Client: The target is a GGDEF domain-containing protein from Limosilactobacillus, possibly just one domain of it.

Target sequence: LFLAICHSEKKNEQKIKLLEKESERDYLTGLLNYRALSQEINRLANNNEIHNIVIGALDIDHFKKINDTYGHFVGNEVLKYFSTVFREQIHSAFPKHGYVYRFGGEEFTIVVSKHSLEEVYQLLQSIEKLFNLKCQF

Starting minibinder: ETVEEVIEKLKKAWKKLKKYGVKSLLIDVDSPKALVVKSNNGDSKPILFEVDSDDDDDDDSEELAELILEFLKIAQKLLKAVKEEK

The two are predicted to dock like this:
């Protein structure tokens, strides 16, 4: 079953969508998916823990150009690399309070609690610098 | 309205902001402020929006402010059960 989730062809996409309905992780990147966000929001509401929330939305610069120029496999590797860096930096800076979600494509959502908008912005700036330094695209 | 439906509306609102040129958006849901980063030839410059501020509703940035407000309202709706204290 786990091997059926790997990056095989078109028929696996339908199977992957079924597994994603029952899981909390994006299959390509390992980031949290919208189901995980939904469950976290409900958990926070039930525990009355939703104060000081920053929600961020962003995407990878020029991702469509990367796919068009270098193909789908390179684009997927860029997604995986960015996701790893993003998750590590968010978890390191905001332990237990910062989470990264991917719902599809090159779009990412973050939810950060107990930290200011300025703190989150400064971290995003440093992540951009790290990504540019390590990415050859 | 389910959380999943609200998340879908949030994605649509984000797409509108992307069409306007926004590269990233940060929302402080409790003290409604937004920090918007727009594309500027490789230079990114944050624009701080304070939703409570009513300084300049008639200029060219009103479309951006409306899109940010739409996103913010949907984000607040996503967190509605915890912001509605009785």
């Amino acid at each position: 079953l786990f091997l059926a989730i790997c990056h095989s062809e078109k028929k696996n996409e339908q199977k992957i969508k079924l597994l994603e309905k029952e899981s909390e992780r994006d299959y390509l990147t390992g980031l949290l998916n919208y189901r995980a966000l939904s469950q976290e929001i409900n958990r926070l509401a039930n525990n009355n823990e939703i104060h000081n929330i920053v929600i961020g939305a962003l995407d990878i610069d020029h991702f469509k150009k990367i796919n068009d120029t270098y193909g789908h496999f390179v684009g997927n590797e860029v997604l995986k690399y960015f996701s790893t860096v993003f998750r590590e930096q968010i978890h390191s800076a905001f332990p237990k309070h910062g989470y990264v979600y991917r719902f599809g494509g090159e779009e990412f959502t973050i939810v950060v609690s107990k930290h200011s908008l300025e703190e989150v912005y400064q971290l995003l700036q440093s992540i951009e610098k790290l990504f540019n330094l390590k990415c050859q695209f | 309205e389910t959380v999943e439906e609200v998340i879908e509306k949030l994605k649509k609102a984000w797409k509108k902001l992307k069409k306007y040129g926004v590269k990233s958006l940060l929302i402080d849901v409790d003290s409604p402020k937004a920090l918007v980063v727009k594309s500027n030839n490789g230079d990114s410059k944050p624009i701080l929006f304070e939703v409570d501020s009513d300084d300049d509703d008639d200029d060219d940035s009103e479309e951006l402010a409306e899109l940010i407000l739409e996103f913010l309202k949907i984000a607040q709706k996503l967190l509605k059960a915890v912001k509605e204290e009785k």

Consultant: All structures here are computed, and every effect on binding is a judgment from a model's assessment of the interface, not a measurement.

Client: What do D28K and L79F do together? Binder D28 rests against target L117, and binder L79 against target I41 and I53.

Consultant: They are predicted to destabilize the complex severely, so the starting design remains the current lead. The variant has no reliable placement. Phenylalanine may crowd the isoleucines, though the charge reversal could also be responsible.

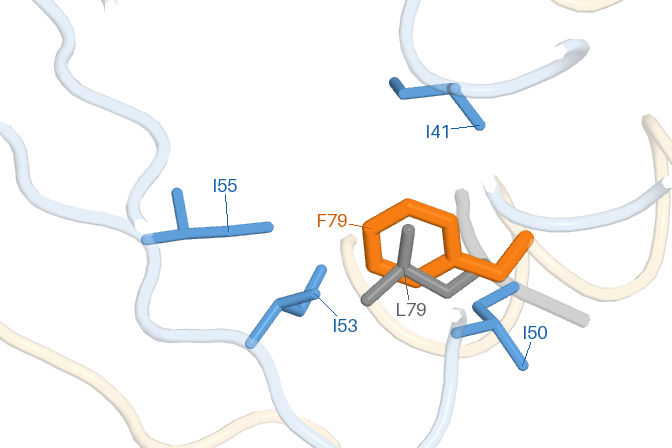
L79F near target I41, I50, I53 and I55, with the old side chain gray, the new one orange and target residues blue. In every panel, a dashed line is a polar contact in that particular model; the discussion ignores those that don't recur across predictions.

Client: What about L26A, F71R and A81S? Binder L26 sits among target V54, V120, Y121 and L124, F71 touches target A57, and A81 has no regular partner.

Consultant: Predicted binding is far weaker, and the binding mode becomes uncertain. Alanine would leave a hydrophobic patch underfilled, while arginine brings charge to a nonpolar contact. Either could be costly.

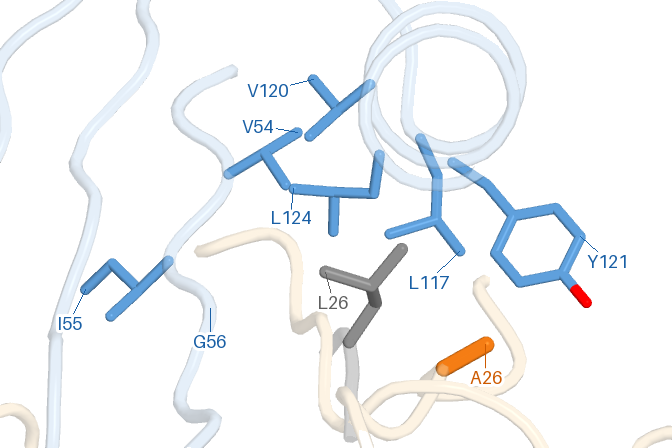
L26A with target V54, I55, G56, L117, V120, Y121 and L124.

Client: And A34S with V82A? Binder A34 makes no lasting contact, while V82 meets target A45.

Consultant: Predicted affinity is essentially unchanged, and neither mutation is kept. S34 stays off the interface, and A82 meets target I41 instead. A few contacts shift elsewhere, but a smaller side chain seems tolerable at 82.

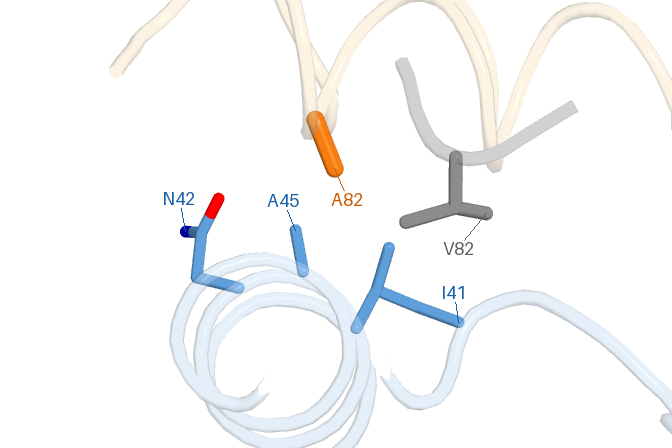
V82A beside target I41, N42 and A45, with the old binder laid onto the new pose.

Client: Binder A75, in the second helix, only grazes target I55. How does A75M fare?

Consultant: This mutation alone is predicted to weaken binding greatly. No dependable complex emerges. My inference is that the space by I55 suits a methyl group but cannot take a long side chain.

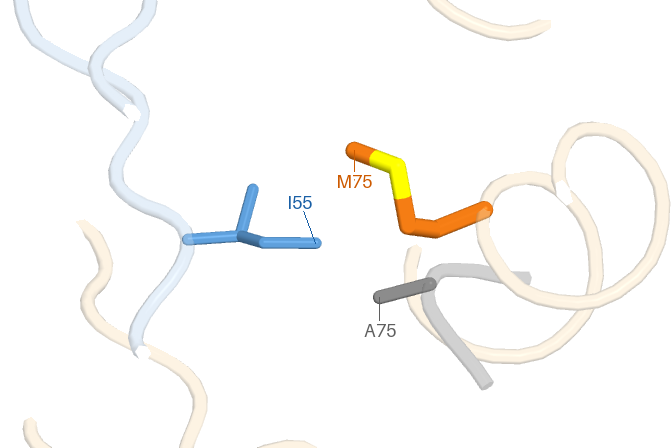
A75M next to target I55.

Client: In the binder's first helix, W14 lies against target A57, L58 and E107. What happens with W14F?

Consultant: Predicted affinity increases, making this the current lead. F14 keeps the same partners, and binder K33 now reaches target L117. The contacts don't fully explain the gain, but the smaller ring may settle more easily against the target's strand.

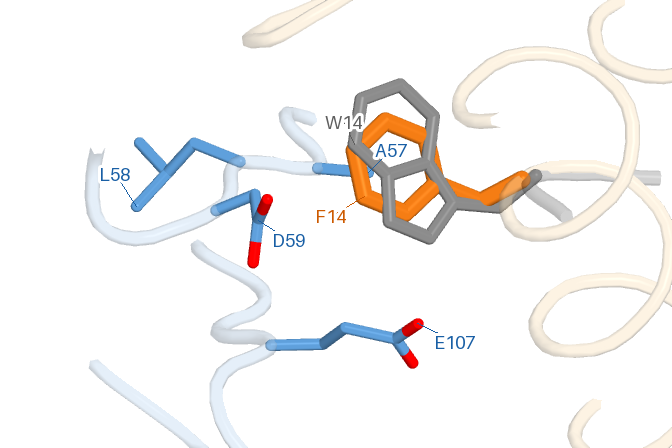
W14F with target A57, L58, D59 and E107.

Client: Suppose we add L78I and V82Y. In the current lead, L78 touches target I41, and V82 touches I41, N42 and A45.

Consultant: That variant is expected to be a weaker binder, so both are dropped. I78 still meets I41, but Y82 has no stable partner, and binder V27's future site is not spared either: I27 loses its side-chain contact with target I55. Tyrosine may be too bulky to lie along the target helix, although L78I could contribute.

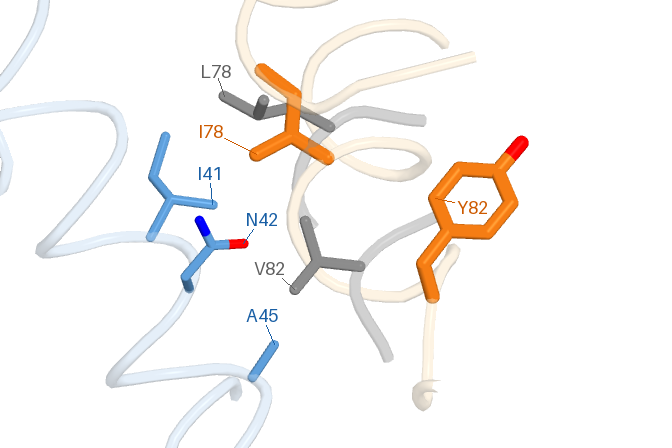
V82Y and L78I by target I41, N42 and A45.

Client: How about K23M, I27F and K86S? Binder K23 brushes target A57, L58, D59 and D61. I27 contacts target I55 and forms a backbone hydrogen bond with it, and K86 skims target N46.

Consultant: Predicted affinity decreases sharply, with no trustworthy pose to inspect. A ring at 27 might pry the paired strands apart, and methionine removes a positive charge near acidic residues.

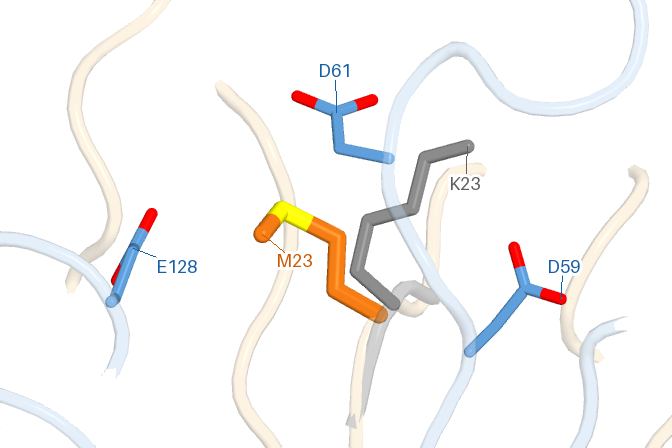
K23M near target D59, D61 and E128.

Client: Then V3L, F14L and K23F? Binder V3 touches target S38, F14 covers A57, L58 and E107, and K23 lies lightly by the target's aspartates.

Consultant: The combination is predicted to destabilize the complex badly, and its geometry is unresolved. Losing the flat ring at 14 or the charge at 23 could explain that, but the mutations cannot be separated.

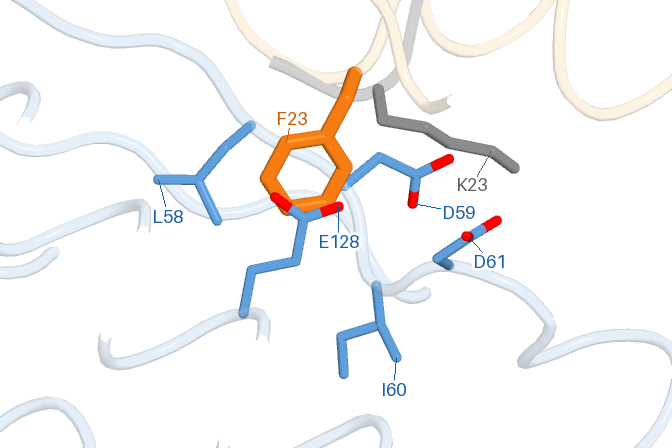
K23F with target L58, D59, I60, D61 and E128.

Client: What do you make of I7T with K11R? Binder I7 contacts target Y34, L37 and F103, while K11 just reaches F103 and E107.

Consultant: Predicted binding is stronger, and this becomes the current lead. T7 retains Y34 and F103. R11 leans on F103 and forms a salt bridge with E107, and binder E4 gains a hydrogen bond to target Y34. Arginine's flat, charged tip plausibly suits an aromatic ring beside an acid, though neither mutation is tested alone.

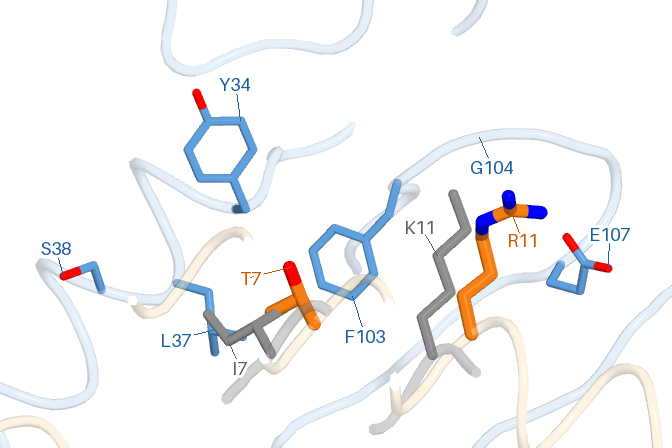
I7T and K11R among target Y34, L37, S38, F103, G104 and E107.

Client: Consider K18D, L26K and L48D. Binder K18 forms salt bridges with target D59, E106 and E107. L26 nestles against V120, Y121 and L124, and L48 has no consistent target contact.

Consultant: Expect a much weaker binder, for which no convincing arrangement is found. Aspartate would face like charges, and lysine would put a charge into a hydrophobic patch. L48D might also disturb the binder's own fold.

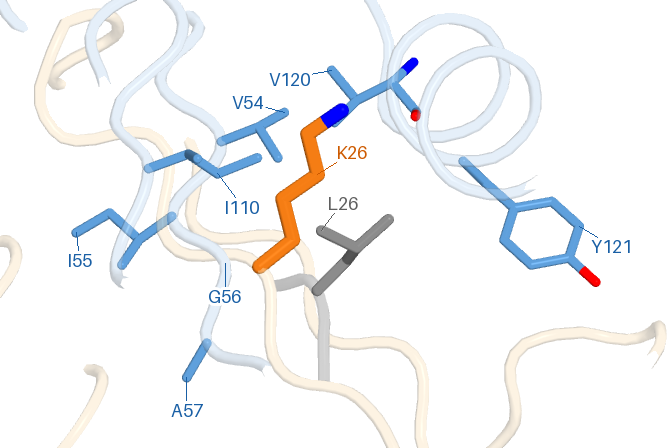
L26K with target V54, I55, G56, A57, I110, V120 and Y121, the variant laid onto the earlier design's pose.

Client: What of L25Y, L26V and V82A? Binder L25 shares a backbone hydrogen bond with target A57, L26 fills that hydrophobic patch, and V82 meets I41 and N42.

Consultant: Predicted binding is far weaker, and the docking is uncertain. Since V82A was tolerated earlier, suspicion falls on the strand: tyrosine may be too large at 25, or valine too short at 26.

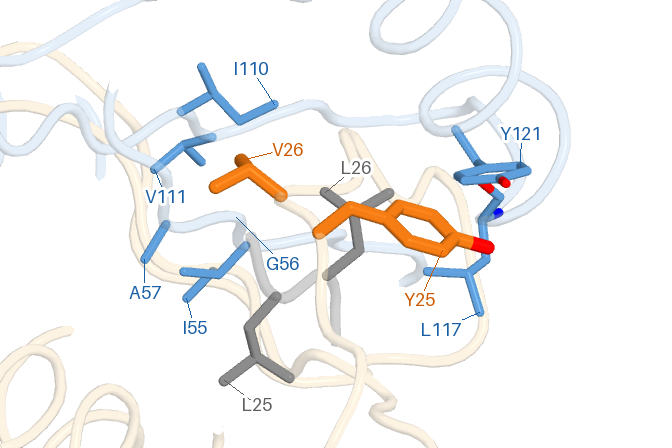
L26V and L25Y near target I55, G56, A57, I110, V111, L117 and Y121, the variant laid onto the earlier design's pose.

Client: And K23Y, L78W and L79W? Binder K23 now forms a salt bridge with target E128. L78 touches target L37 and I41, and L79 touches I41 and I50.

Consultant: These are predicted to weaken binding drastically, leaving no credible pose. Neighboring tryptophans probably overfill the space around I41, and tyrosine cannot replace the salt bridge.

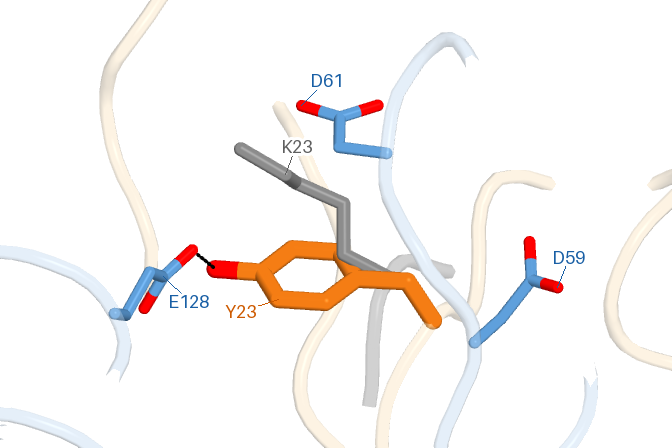
K23Y beside target D59, D61 and E128.

Client: Take I27V, L35R and P46H. Binder I27 pairs with target I55, while L35 and P46 both rest against target Y121.

Consultant: Together they are predicted to stabilize the complex, and all enter the current lead. V27 preserves the backbone hydrogen bond and side-chain contact with I55. R35 lies along target L117 and Y121 and forms a salt bridge with E118, while H46 hydrogen-bonds to Y121 and Q125. Satisfying polar groups around the hydrophobic patch probably helps, but the credit is shared.

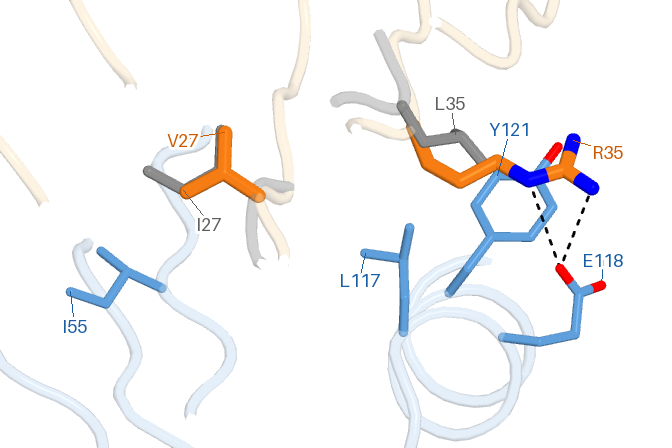
I27V and L35R with target I55, L117, E118 and Y121.

Client: What follows from K18F and E85S? Binder K18 pairs with target D59, E106 and E107, and E85 only brushes S38 and N42.

Consultant: Predicted affinity decreases steeply, and the binder has no well-defined position. As with K18D, the acidic cluster loses its countercharge, which seems a likelier cause than trimming the peripheral E85.

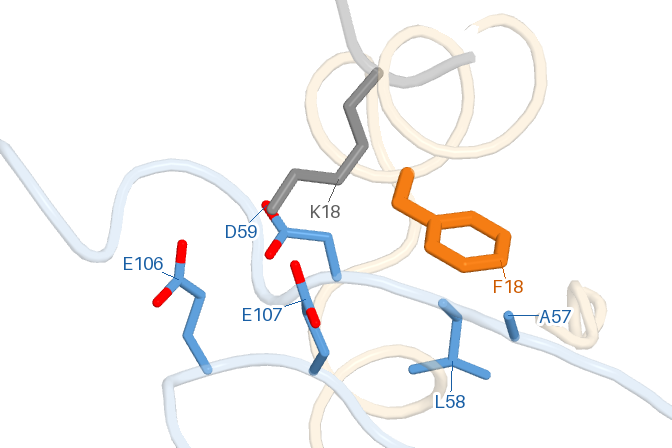
K18F near target A57, L58, D59, E106 and E107, the variant laid onto the earlier design's pose.

Client: How do V3Q, L25I and K86Q compare? Binder V3 touches target L37 and S38, L25 bonds to the A57 backbone, and K86 has no settled partner.

Consultant: This variant is expected to be a stronger binder and takes over as the current lead. Q3 hydrogen-bonds to target S38 and N42, Q86 does so to N46, and I25 maintains the strand pairing. Glutamine's amide can donate and accept hydrogen bonds, which likely suits this helix's polar residues, though no mutation is isolated.

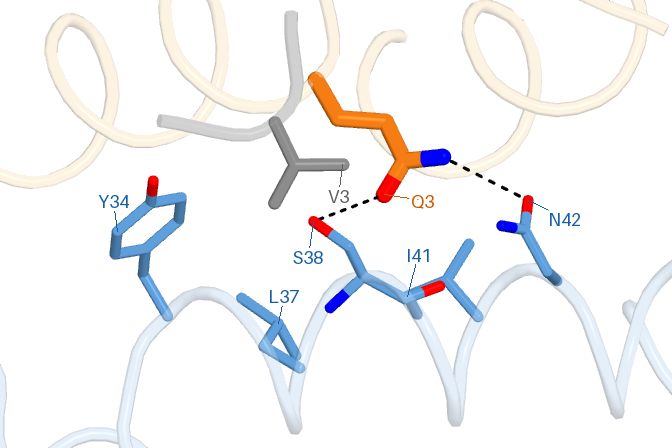
V3Q with target Y34, L37, S38, I41 and N42.

Client: What about R35F, L79T and Q86L? Binder R35 contacts target L117 and Y121 and pairs with E118. L79 meets I41 and I53, and Q86 bonds to N46.

Consultant: Predicted binding is weaker, so the current lead stands. F35 touches the same residues without the salt bridge, T79 contacts I50 instead, and L86 loses hold of N46. Both the missing polar bonds and the reduced hydrophobic packing may matter.

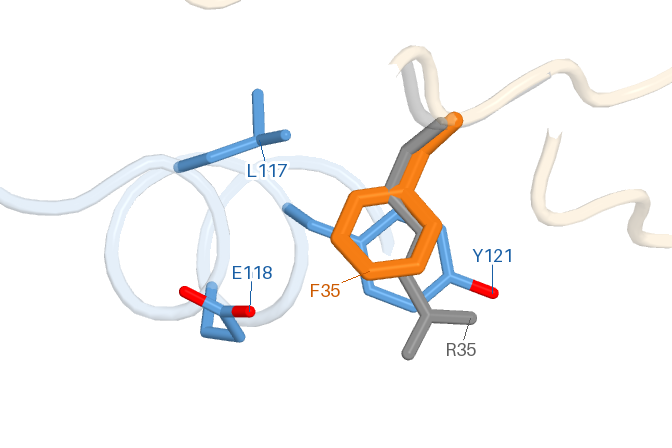
R35F against target L117, E118 and Y121.

Client: And T7I with K83I? Binder T7 touches target F103, and K83 touches I50.

Consultant: Predicted affinity stays about level, and neither is adopted. I7 adds contacts with target L37 and S38, while I83 still meets I50. Extra hydrophobic surface seems to offer little here, hinting that K11R mattered more than I7T earlier.

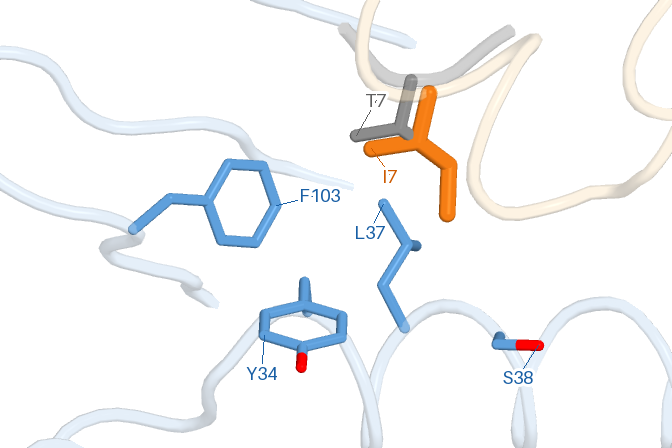
T7I with target Y34, L37, S38 and F103.

Client: Which design comes out best overall?

Consultant: The one carrying V3Q, I7T, K11R, W14F, L25I, I27V, L35R, P46H and K86Q. Its predicted binding is far stronger than the starting design's, and its interface is modelled confidently.

Final sequence: ETQEEVTEKLRKAFKKLKKYGVKSILVDVDSPKARVVKSNNGDSKHILFEVDSDDDDDDDSEELAELILEFLKIAQKLLKAVKEEQ

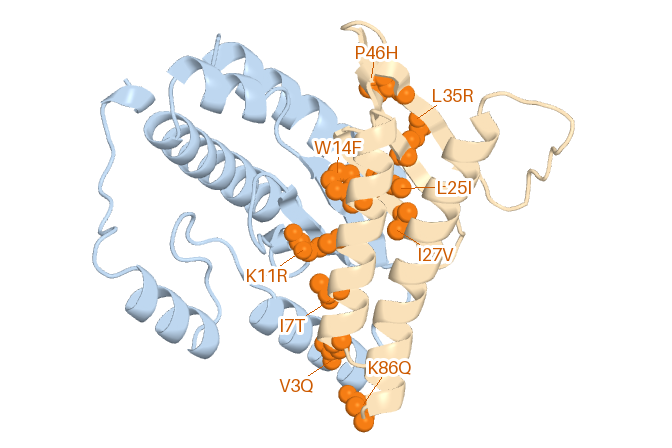
The whole final complex, with the target pale blue, the binder pale orange and side chains that differ from the start as orange spheres.

Client: So what does this target want from a binder?

Consultant: The predictions favor a binder strand whose residues 23 to 29 pair with the target backbone from D59 to I53. It carries compact aliphatic side chains at 25 and 27, and leucine at 26 for the patch around target V120, Y121 and L124. On the binder's helices, they favor phenylalanine over tryptophan at 14, alanine at 75, leucines at 78 and 79, and a small residue at 82.

Around that core, they favor positive charges at binder 11, 18 and 23 near target D59, D61, E106 and E107, and arginine at 35 for E118. Hydrogen-bonding side chains fit at 3 and 86, facing target S38, N42 and N46, and at 46, facing Y121.

Avoid extra bulk near target I41 and I55, shortening or charging binder L26, and removing the charge from K18 or K23. Apart from W14F and A75M, these lessons rest on combined mutations, so each position's role remains an inference.